# A Minibinder Against a VOC Domain Protein

The target was a VOC domain-containing protein from Eggerthellaceae: MYETIFNKWGPDQLSYTVKDIDAAVQEFYELFGAGPFLKMGPLHYESCTVRGEEADPEIVIALGMWGPMQVEFVQKTNDEAMLFDENGYGFNHVNVIVDNYDEAIAYLKEHGYEVGQEMHSSGKPIAYVDTMCGENIGHHIEIHEYNPVIDMTKKAREIWDGKSPWMDLQTVIAAMKES

The starting design was a minibinder of 94 residues: MLIERLVDFVENDPDLNAGAFFSSDKDYIGIFLEFSESTYPLIIDPDSSDEEVVEQLKKVVKRMKENGYDEDLKELKDAFKNNGMEDLLEEIES

Predicted starting complex, target first:
Amino acid sequence: MYETIFNKWGPDQLSYTVKDIDAAVQEFYELFGAGPFLKMGPLHYESCTVRGEEADPEIVIALGMWGPMQVEFVQKTNDEAMLFDENGYGFNHVNVIVDNYDEAIAYLKEHGYEVGQEMHSSGKPIAYVDTMCGENIGHHIEIHEYNPVIDMTKKAREIWDGKSPWMDLQTVIAAMKES
Amino acid sequence: MLIERLVDFVENDPDLNAGAFFSSDKDYIGIFLEFSESTYPLIIDPDSSDEEVVEQLKKVVKRMKENGYDEDLKELKDAFKNNGMEDLLEEIES
């Protein structure tokens, strides 16, 4: 079998940059039956650099399942930089969970891609790698070692009655404790 | 251990919109703290020392102060007091 660092872990999330997160959630709910969505924010990273310059973006996010994939909507709520400012609204990146952050970054750099944004959250590194400029990729790749919300969105989908595009975090957390 | 106290506190406080869960696949603890003005998702290694957990909480408090989230800071302090963690308040505010 062909092996790379990405072979064990594939994409687990599609992420969209949006102007109005409530409208985006409603649209995916109505069109695709995606959801329920868990809303979080406002959030800040512990640190953030965009194209080598320090920034402190504030975001609100919503996460929910669309079939086997998690969908994330990101709405920036202050004037600080994010890499996706270069690309506008819409589909922006996929998230890939890796076992070793430094190896994943080195691998992509060896293949000609640069890190466009670096962040830390809970002391863990996160990167957006600028694969958008790639001939055949056309989106960024988010690299980090953890996606704690994937289990939550899967549980939320499991217990969902389908009557609202939203579910609150407490409902999901309580349901996860019962498991 | 402080991580165990923190997990117990966030799981059992009736007034705090918070929770914790364990991911067996990646061996981490996810903690979500939702306050009136902001949200703090934390990823904590179960092997974290007390000092490492304190540092994460200091970052939460630092962010609240930097953004003027005074109601959130009050909510956090009240939760610590109500759950027997008042001994840590002075440290995490430094």
């Amino acid at each position: 079998m062909y092996e790379t660092i990405f072979n064990k872990w594939g994409p687990d999330q599609l992420s969209y940059t949006v102007k109005d997160i409530d409208a985006a959630v409603q649209e995916f709910y109505e069109l695709f039956g995606a959801g329920p969505f868990l809303k979080m924010g406002p959030l800040h990273y512990e640190s953030c650099t965009v194209r080598g310059e320090e920034a402190d973006p504030e975001i609100v996010i919503a996460l929910g399942m669309w079939g086997p994939m998690q969908v994330e909507f990101v709405q920036k709520t202050n004037d600080e930089a994010m890499l996706f400012d270069e690309n506008g609204y819409g589909f922006n990146h996929v998230n890939v969970i890796v076992d070793n952050y430094d190896e994943a970054i080195a691998y992509l750099k060896e293949h000609g891609y640069e890190v466009g944004q670096e962040m830390h959250s809970s002391g863990k590194p996160i990167a957006y790698v600028d694969t958008m400029c790639g001939e055949n990729i056309g989106h960024h790749i988010e690299i980090h070692e953890y996606n704690p919300v994937i289990d939550m969105t899967k549980k939320a989908r499991e217990i969902w009655d389908g009557k609202s595009p939203w579910m609150d975090l407490q409902t999901v957390i309580a349901a996860m404790k019962e498991s | 251990m402080l991580i165990e106290r923190l997990v117990d506190f966030v799981e059992n406080d009736p007034d705090l919109n918070a929770g914790a869960f364990f991911s067996s696949d990646k061996d981490y603890i996810g903690i979500f703290l939702e306050f009136s003005e902001s949200t703090y998702p934390l990823i904590i290694d179960p092997d974290s020392s007390d000092e490492e957990v304190v540092e994460q909480l200091k970052k939460v408090v630092k962010r609240m102060k930097e953004n003027g989230y005074d109601e959130d800071l009050k909510e956090l302090k009240d939760a610590f007091k109500n759950n027997g963690m008042e001994d840590l308040l002075e440290e995490i505010e430094s």

The site combined a target strand and loop running from M40 to E46, polar positions including D56, E58, S122 and K124, and a largely hydrophobic surface extending from Y146 and P148 to helical residues M152, I173 and M176. The binder faced it with three strands, two helices and their loops. All structures and outcomes here were computational predictions, untested by experiment. Each mutant was compared with the baseline, the best design up to that point.

## 1. Positions 11, 42 and 56

Relative to the starting design, a mutant with E to A at position 11, L to M at 42 and Q to G at 56 was predicted to bind worse. Binder E11 had rested against target K177, L42 had grazed S122, and Q56 had hydrogen-bonded to the S122 backbone. Glycine removed that side chain and may have loosened the second helix, but the mutant could not be placed reliably on the target.

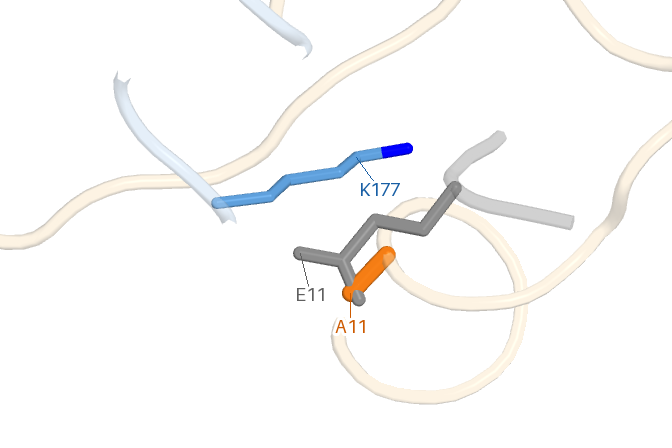
E to A at position 11 beside target K177, with the old side chain gray, the new one orange and the target blue. Here and below, any dashes link polar atoms that lie close in one sampled model; the text counts only contacts that most of the models share.

## 2. Positions 19, 20 and 43

The mutant carrying G to P at position 19, A to D at 20 and I to N at 43 fell far below the baseline in predicted binding. Binder G19 and A20 had lain at the edge of target I173, while I43 had covered Y146 and P148. No dependable binding arrangement emerged. Proline may have disrupted the first strand, and the other edits brought polar groups near hydrophobic surface.

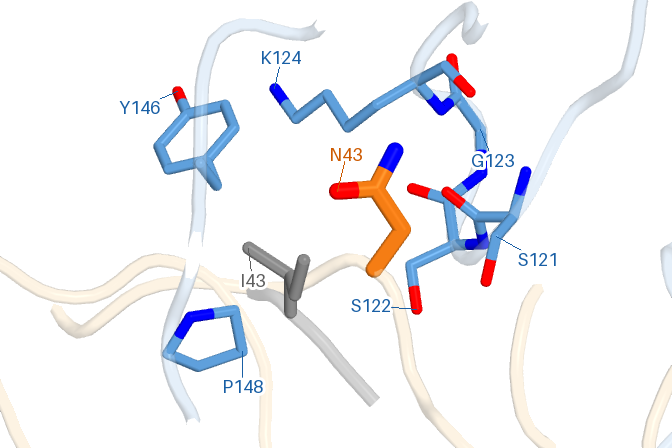
I to N at position 43, laid onto the earlier pose, with target S121 to K124, Y146 and P148.

## 3. Positions 23, 28 and 32

As for S to A at position 23, Y to F at 28 and F to H at 32, the binder ended up with weaker predicted binding. Its S23 had skirted target D151, Y28 had met Y146 and P148, and F32 had nestled against M40, V149 and M152. Histidine plausibly suited that oily patch poorly, although the mutant's placement was too uncertain to tell.

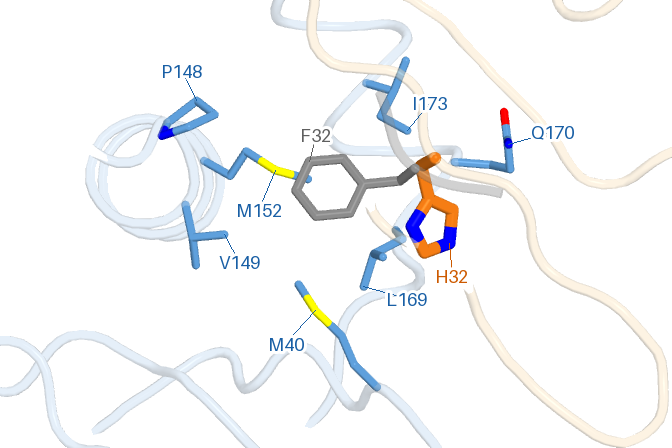
F to H at position 32 among target residues including M40, V149 and M152.

## 4. Position 63

Taking on R to K at position 63 brought a large improvement in predicted binding. In the second helix, lysine kept arginine's salt bridge to target D56 and hydrogen bond to the Y45 backbone, but leaned against E46 instead of H44. Its smaller charged tip may have fitted this acidic corner better. The contacts did not explain so large a gain, especially as binder K26 and Q56 lost polar interactions. This mutant became the baseline.

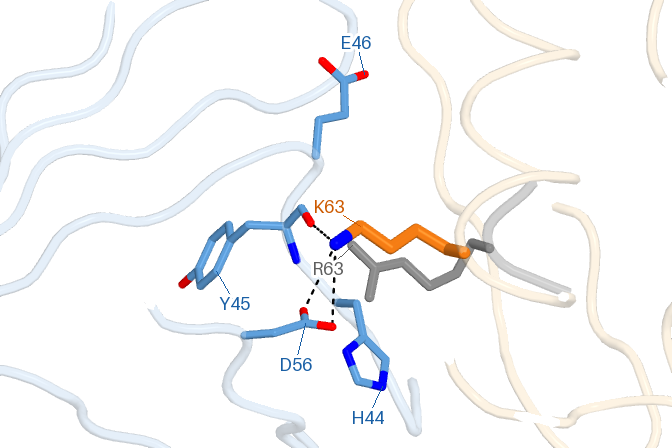
R to K at position 63 with target H44, Y45, E46 and D56.

## 5. Positions 32 and 43

Compared with this baseline, F to I at position 32 with I to T at 43 was expected to bind better. In the second strand, binder I32 kept target M152 and reached I173, giving up M40 and V149. In the third, T43 retained the backbone hydrogen bond to S122 and the contact with P148, but left Y146. Both new residues were beta-branched, a shape that favors strands, though neither could be credited alone. Both edits were carried forward.

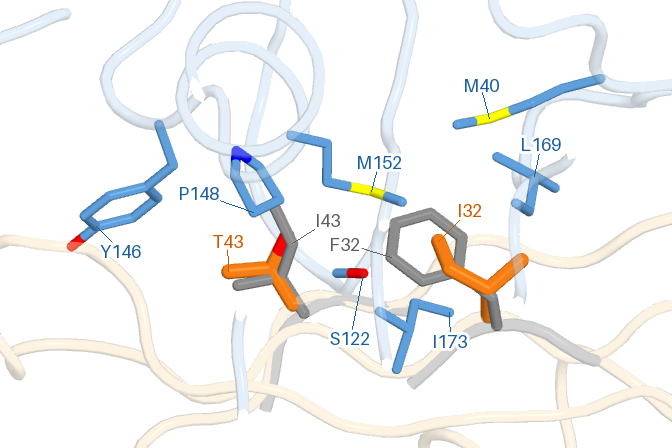
F to I at position 32 and I to T at 43, with target residues including S122, P148, M152 and I173.

## 6. Positions 32 and 69

A binder bearing I to M at position 32 and Y to N at 69 greatly underperformed the baseline in modelled binding. Its M32 left target M152 and lay against M40, L169 and I173. Binder Y69 had reached from a loop to contact H44 and hydrogen-bond with both H44 and E58, whereas the shorter asparagine made no lasting contact. Losing that anchor was a plausible cause, but methionine may have contributed.

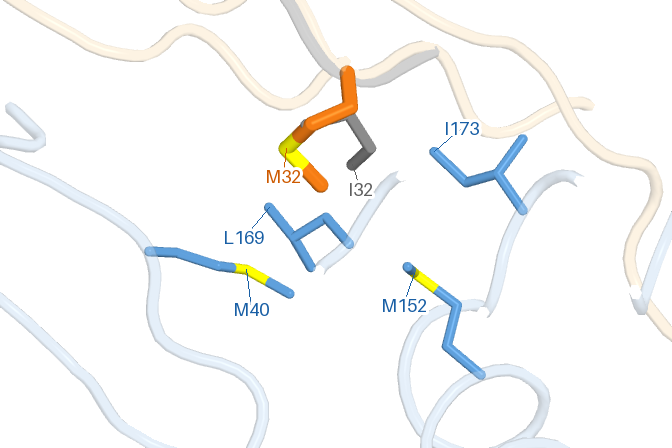
I to M at position 32 with target M40, M152, L169 and I173.

## 7. Positions 20 and 59

With A to L at position 20 and K to T at 59, the binder came out far worse in predicted binding. Leucine, despite its size, still only brushed target I173, and binder I32 lost contact with that residue. Threonine stayed against target E46 but could not replace lysine's salt bridge, suggesting that charge mattered more than mere contact there.

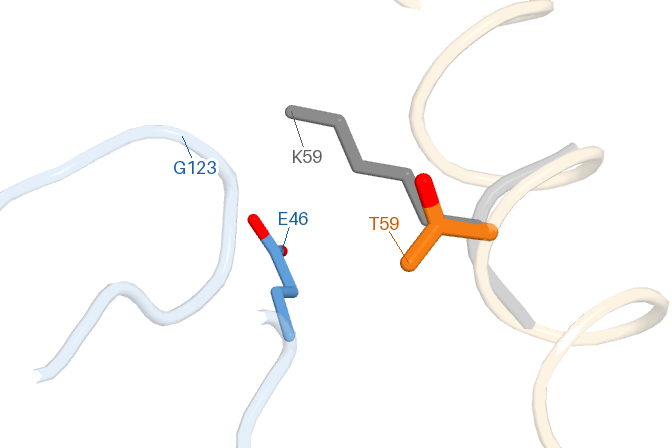
K to T at position 59 with target E46 and G123.

## 8. Positions 17 and 21

Introducing N to T at position 17 and F to M at 21 led to a predicted loss of binding. Binder T17 preserved the hydrogen bond to target Q170. The F21 ring had spanned P148, M152 and M176, but methionine kept only M152, and contacts from binder S24, I32 and E34 also lapsed. A flexible chain was probably a poor substitute for the broad ring.

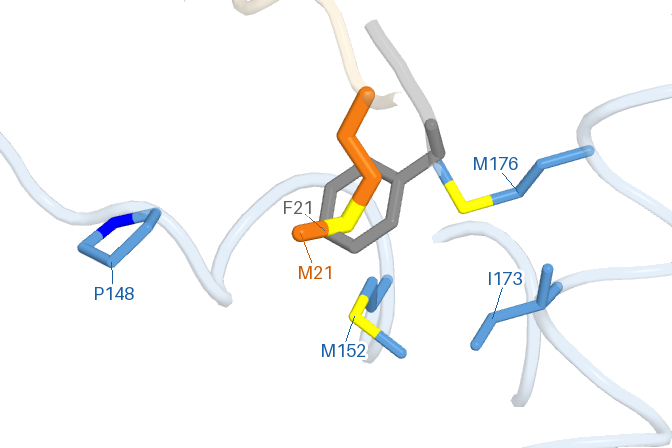
F to M at position 21 with target P148, M152, I173 and M176.

## 9. Positions 11, 30 and 37

Against the baseline, E to N at position 11, G to A at 30 and E to Q at 37 were together predicted to bind better. Binder E11 by then only grazed target K177, whereas N11 settled against it with a backbone hydrogen bond. The new methyl group of A30 reached P148, which glycine had not steadily contacted. Q37, like its predecessor, remained marginal to P42. Either new interaction might have helped, and all three edits were kept.

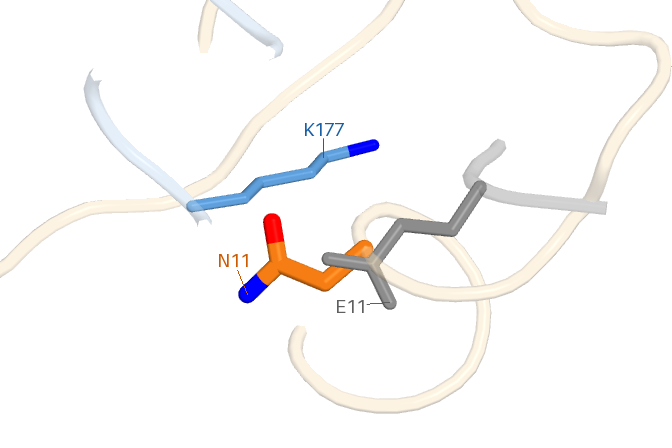
E to N at position 11 with target K177.

## 10. Positions 45 and 67

The mutant carrying D to N at position 45 and N to S at 67 roughly matched the baseline in predicted binding. Neutralizing binder D45 removed its salt bridge to target K124, while S67 preserved the contact with H44. The bridge apparently contributed little, as is common for solvent-exposed ion pairs, unless serine compensated. Neither edit was retained.

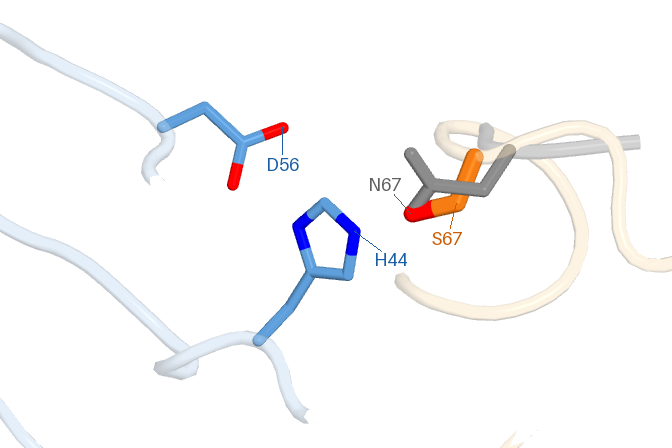
N to S at position 67 with target H44 and D56.

## 11. Positions 32 and 56

As for I to V at position 32 and Q to P at 56, the binder was expected to bind about as well as before. Valine still met target M152, so a smaller branched side chain seemed sufficient. Proline stayed against S122 without glutamine's hydrogen bond, which therefore looked dispensable. The baseline stood.

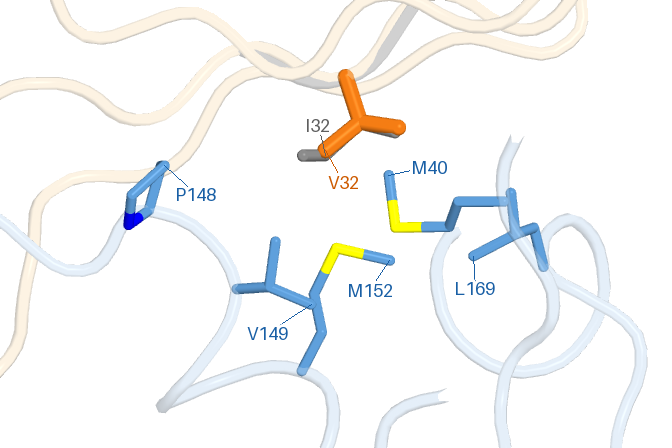
I to V at position 32 with target M40, P148, V149, M152 and L169.

## 12. Position 17

Changing N to D at position 17 made no appreciable difference to predicted binding. This binder loop residue drew back from target Q170, while binder E34 gained a hydrogen bond to it. That exchange may have evened out, and the edit was not kept.

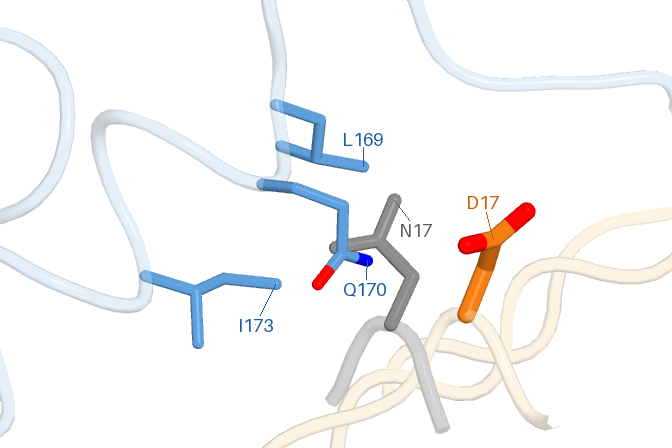
N to D at position 17 with target L169, Q170 and I173.

## 13. Positions 21 and 39

Relative to the baseline, F to L at position 21 with T to M at 39 was predicted to bind worse. Leucine kept target M152, I173 and M176 but no longer reached K177. Binder M39 preserved backbone pairing with P42 and extended to L169, which binder E34 left. It lacked threonine's hydroxyl, however, and lost the hydrogen bond to the G41 backbone. Either the missing ring or the missing hydroxyl could have been responsible.

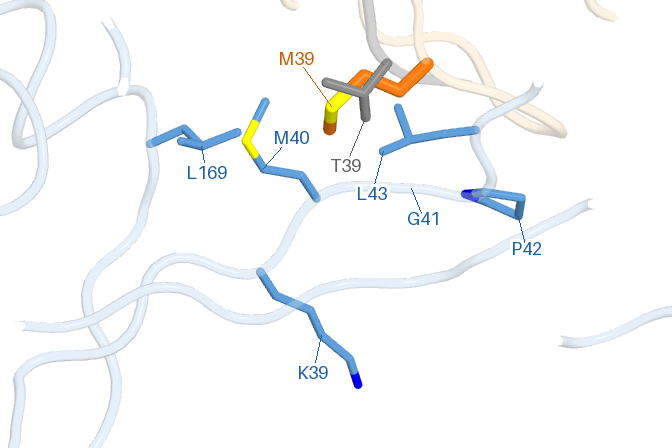
T to M at position 39 with target K39 to L43 and L169.

## 14. Positions 23 and 42

A binder with S to A at position 23 and L to W at 42 underperformed the baseline in modelled binding. Its A23 met target Y146 instead of skirting D151, while the bulky W42 hardly reached S122. Binder N17 and S24 gained contacts, but A30 lost P148 and T39 lost L43. Tryptophan may have displaced the sheet, although the edits were not separated.

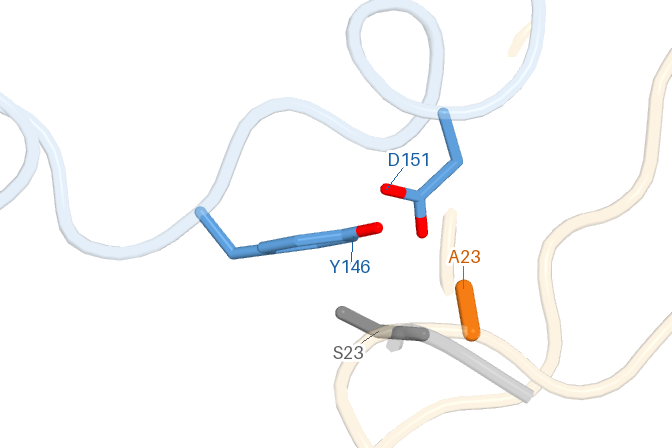
S to A at position 23 with target Y146 and D151.

## 15. Positions 18 and 42

Adopting A to K at position 18 and L to I at 42 resulted in weaker predicted binding. Binder A18 had made a backbone hydrogen bond to target K177, whereas K18 merely skimmed Q170 and I173, perhaps repelled by the like charge of K177. Binder I42 remained peripheral to S122, and new contacts from S23 and T43 evidently did not compensate.

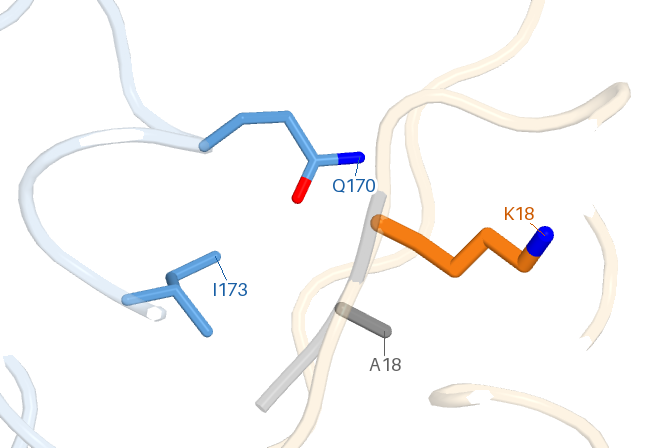
A to K at position 18 with target Q170 and I173.

## What the target favored

The best design was mutant 9: MLIERLVDFVNNDPDLNAGAFFSSDKDYIAIILEFSQSTYPLTIDPDSSDEEVVEQLKKVVKKMKENGYDEDLKELKDAFKNNGMEDLLEEIES

It carried N11, A30, I32, Q37, T43 and K63, had a confidently modelled interface, and was predicted to bind far better than the starting design.

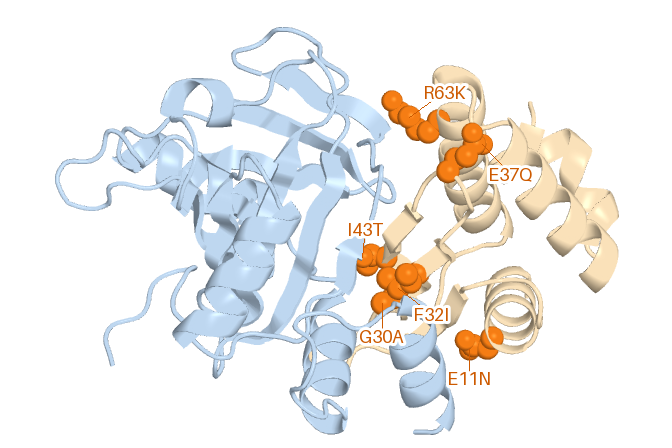
The final complex, with the target pale blue, the binder pale orange and side chains differing from the start as orange spheres.

On the hydrophobic surface, the predictions favored an aromatic ring at binder position 21 across target M152, I173 and M176, isoleucine or valine at 32 against M152, and alanine at 30 beside P148. Small polar side chains suited the flanks: N11 at target K177, T39 at the G41 backbone, and T43 at S122.

At the acidic corner, the predictions favored lysines at binder positions 59 and 63, facing target E46 and D56, with Y69 reaching H44 and E58. Lysine over arginine at 63 was the only gain traced to a single edit, so the other preferences remained inferences.

The predictions argued against proline or added charge in the first strand, replacing L42, and removing the ring of F21 or Y69, the hydroxyl of T39 or the charge of K59, although each of these was tried only alongside other edits.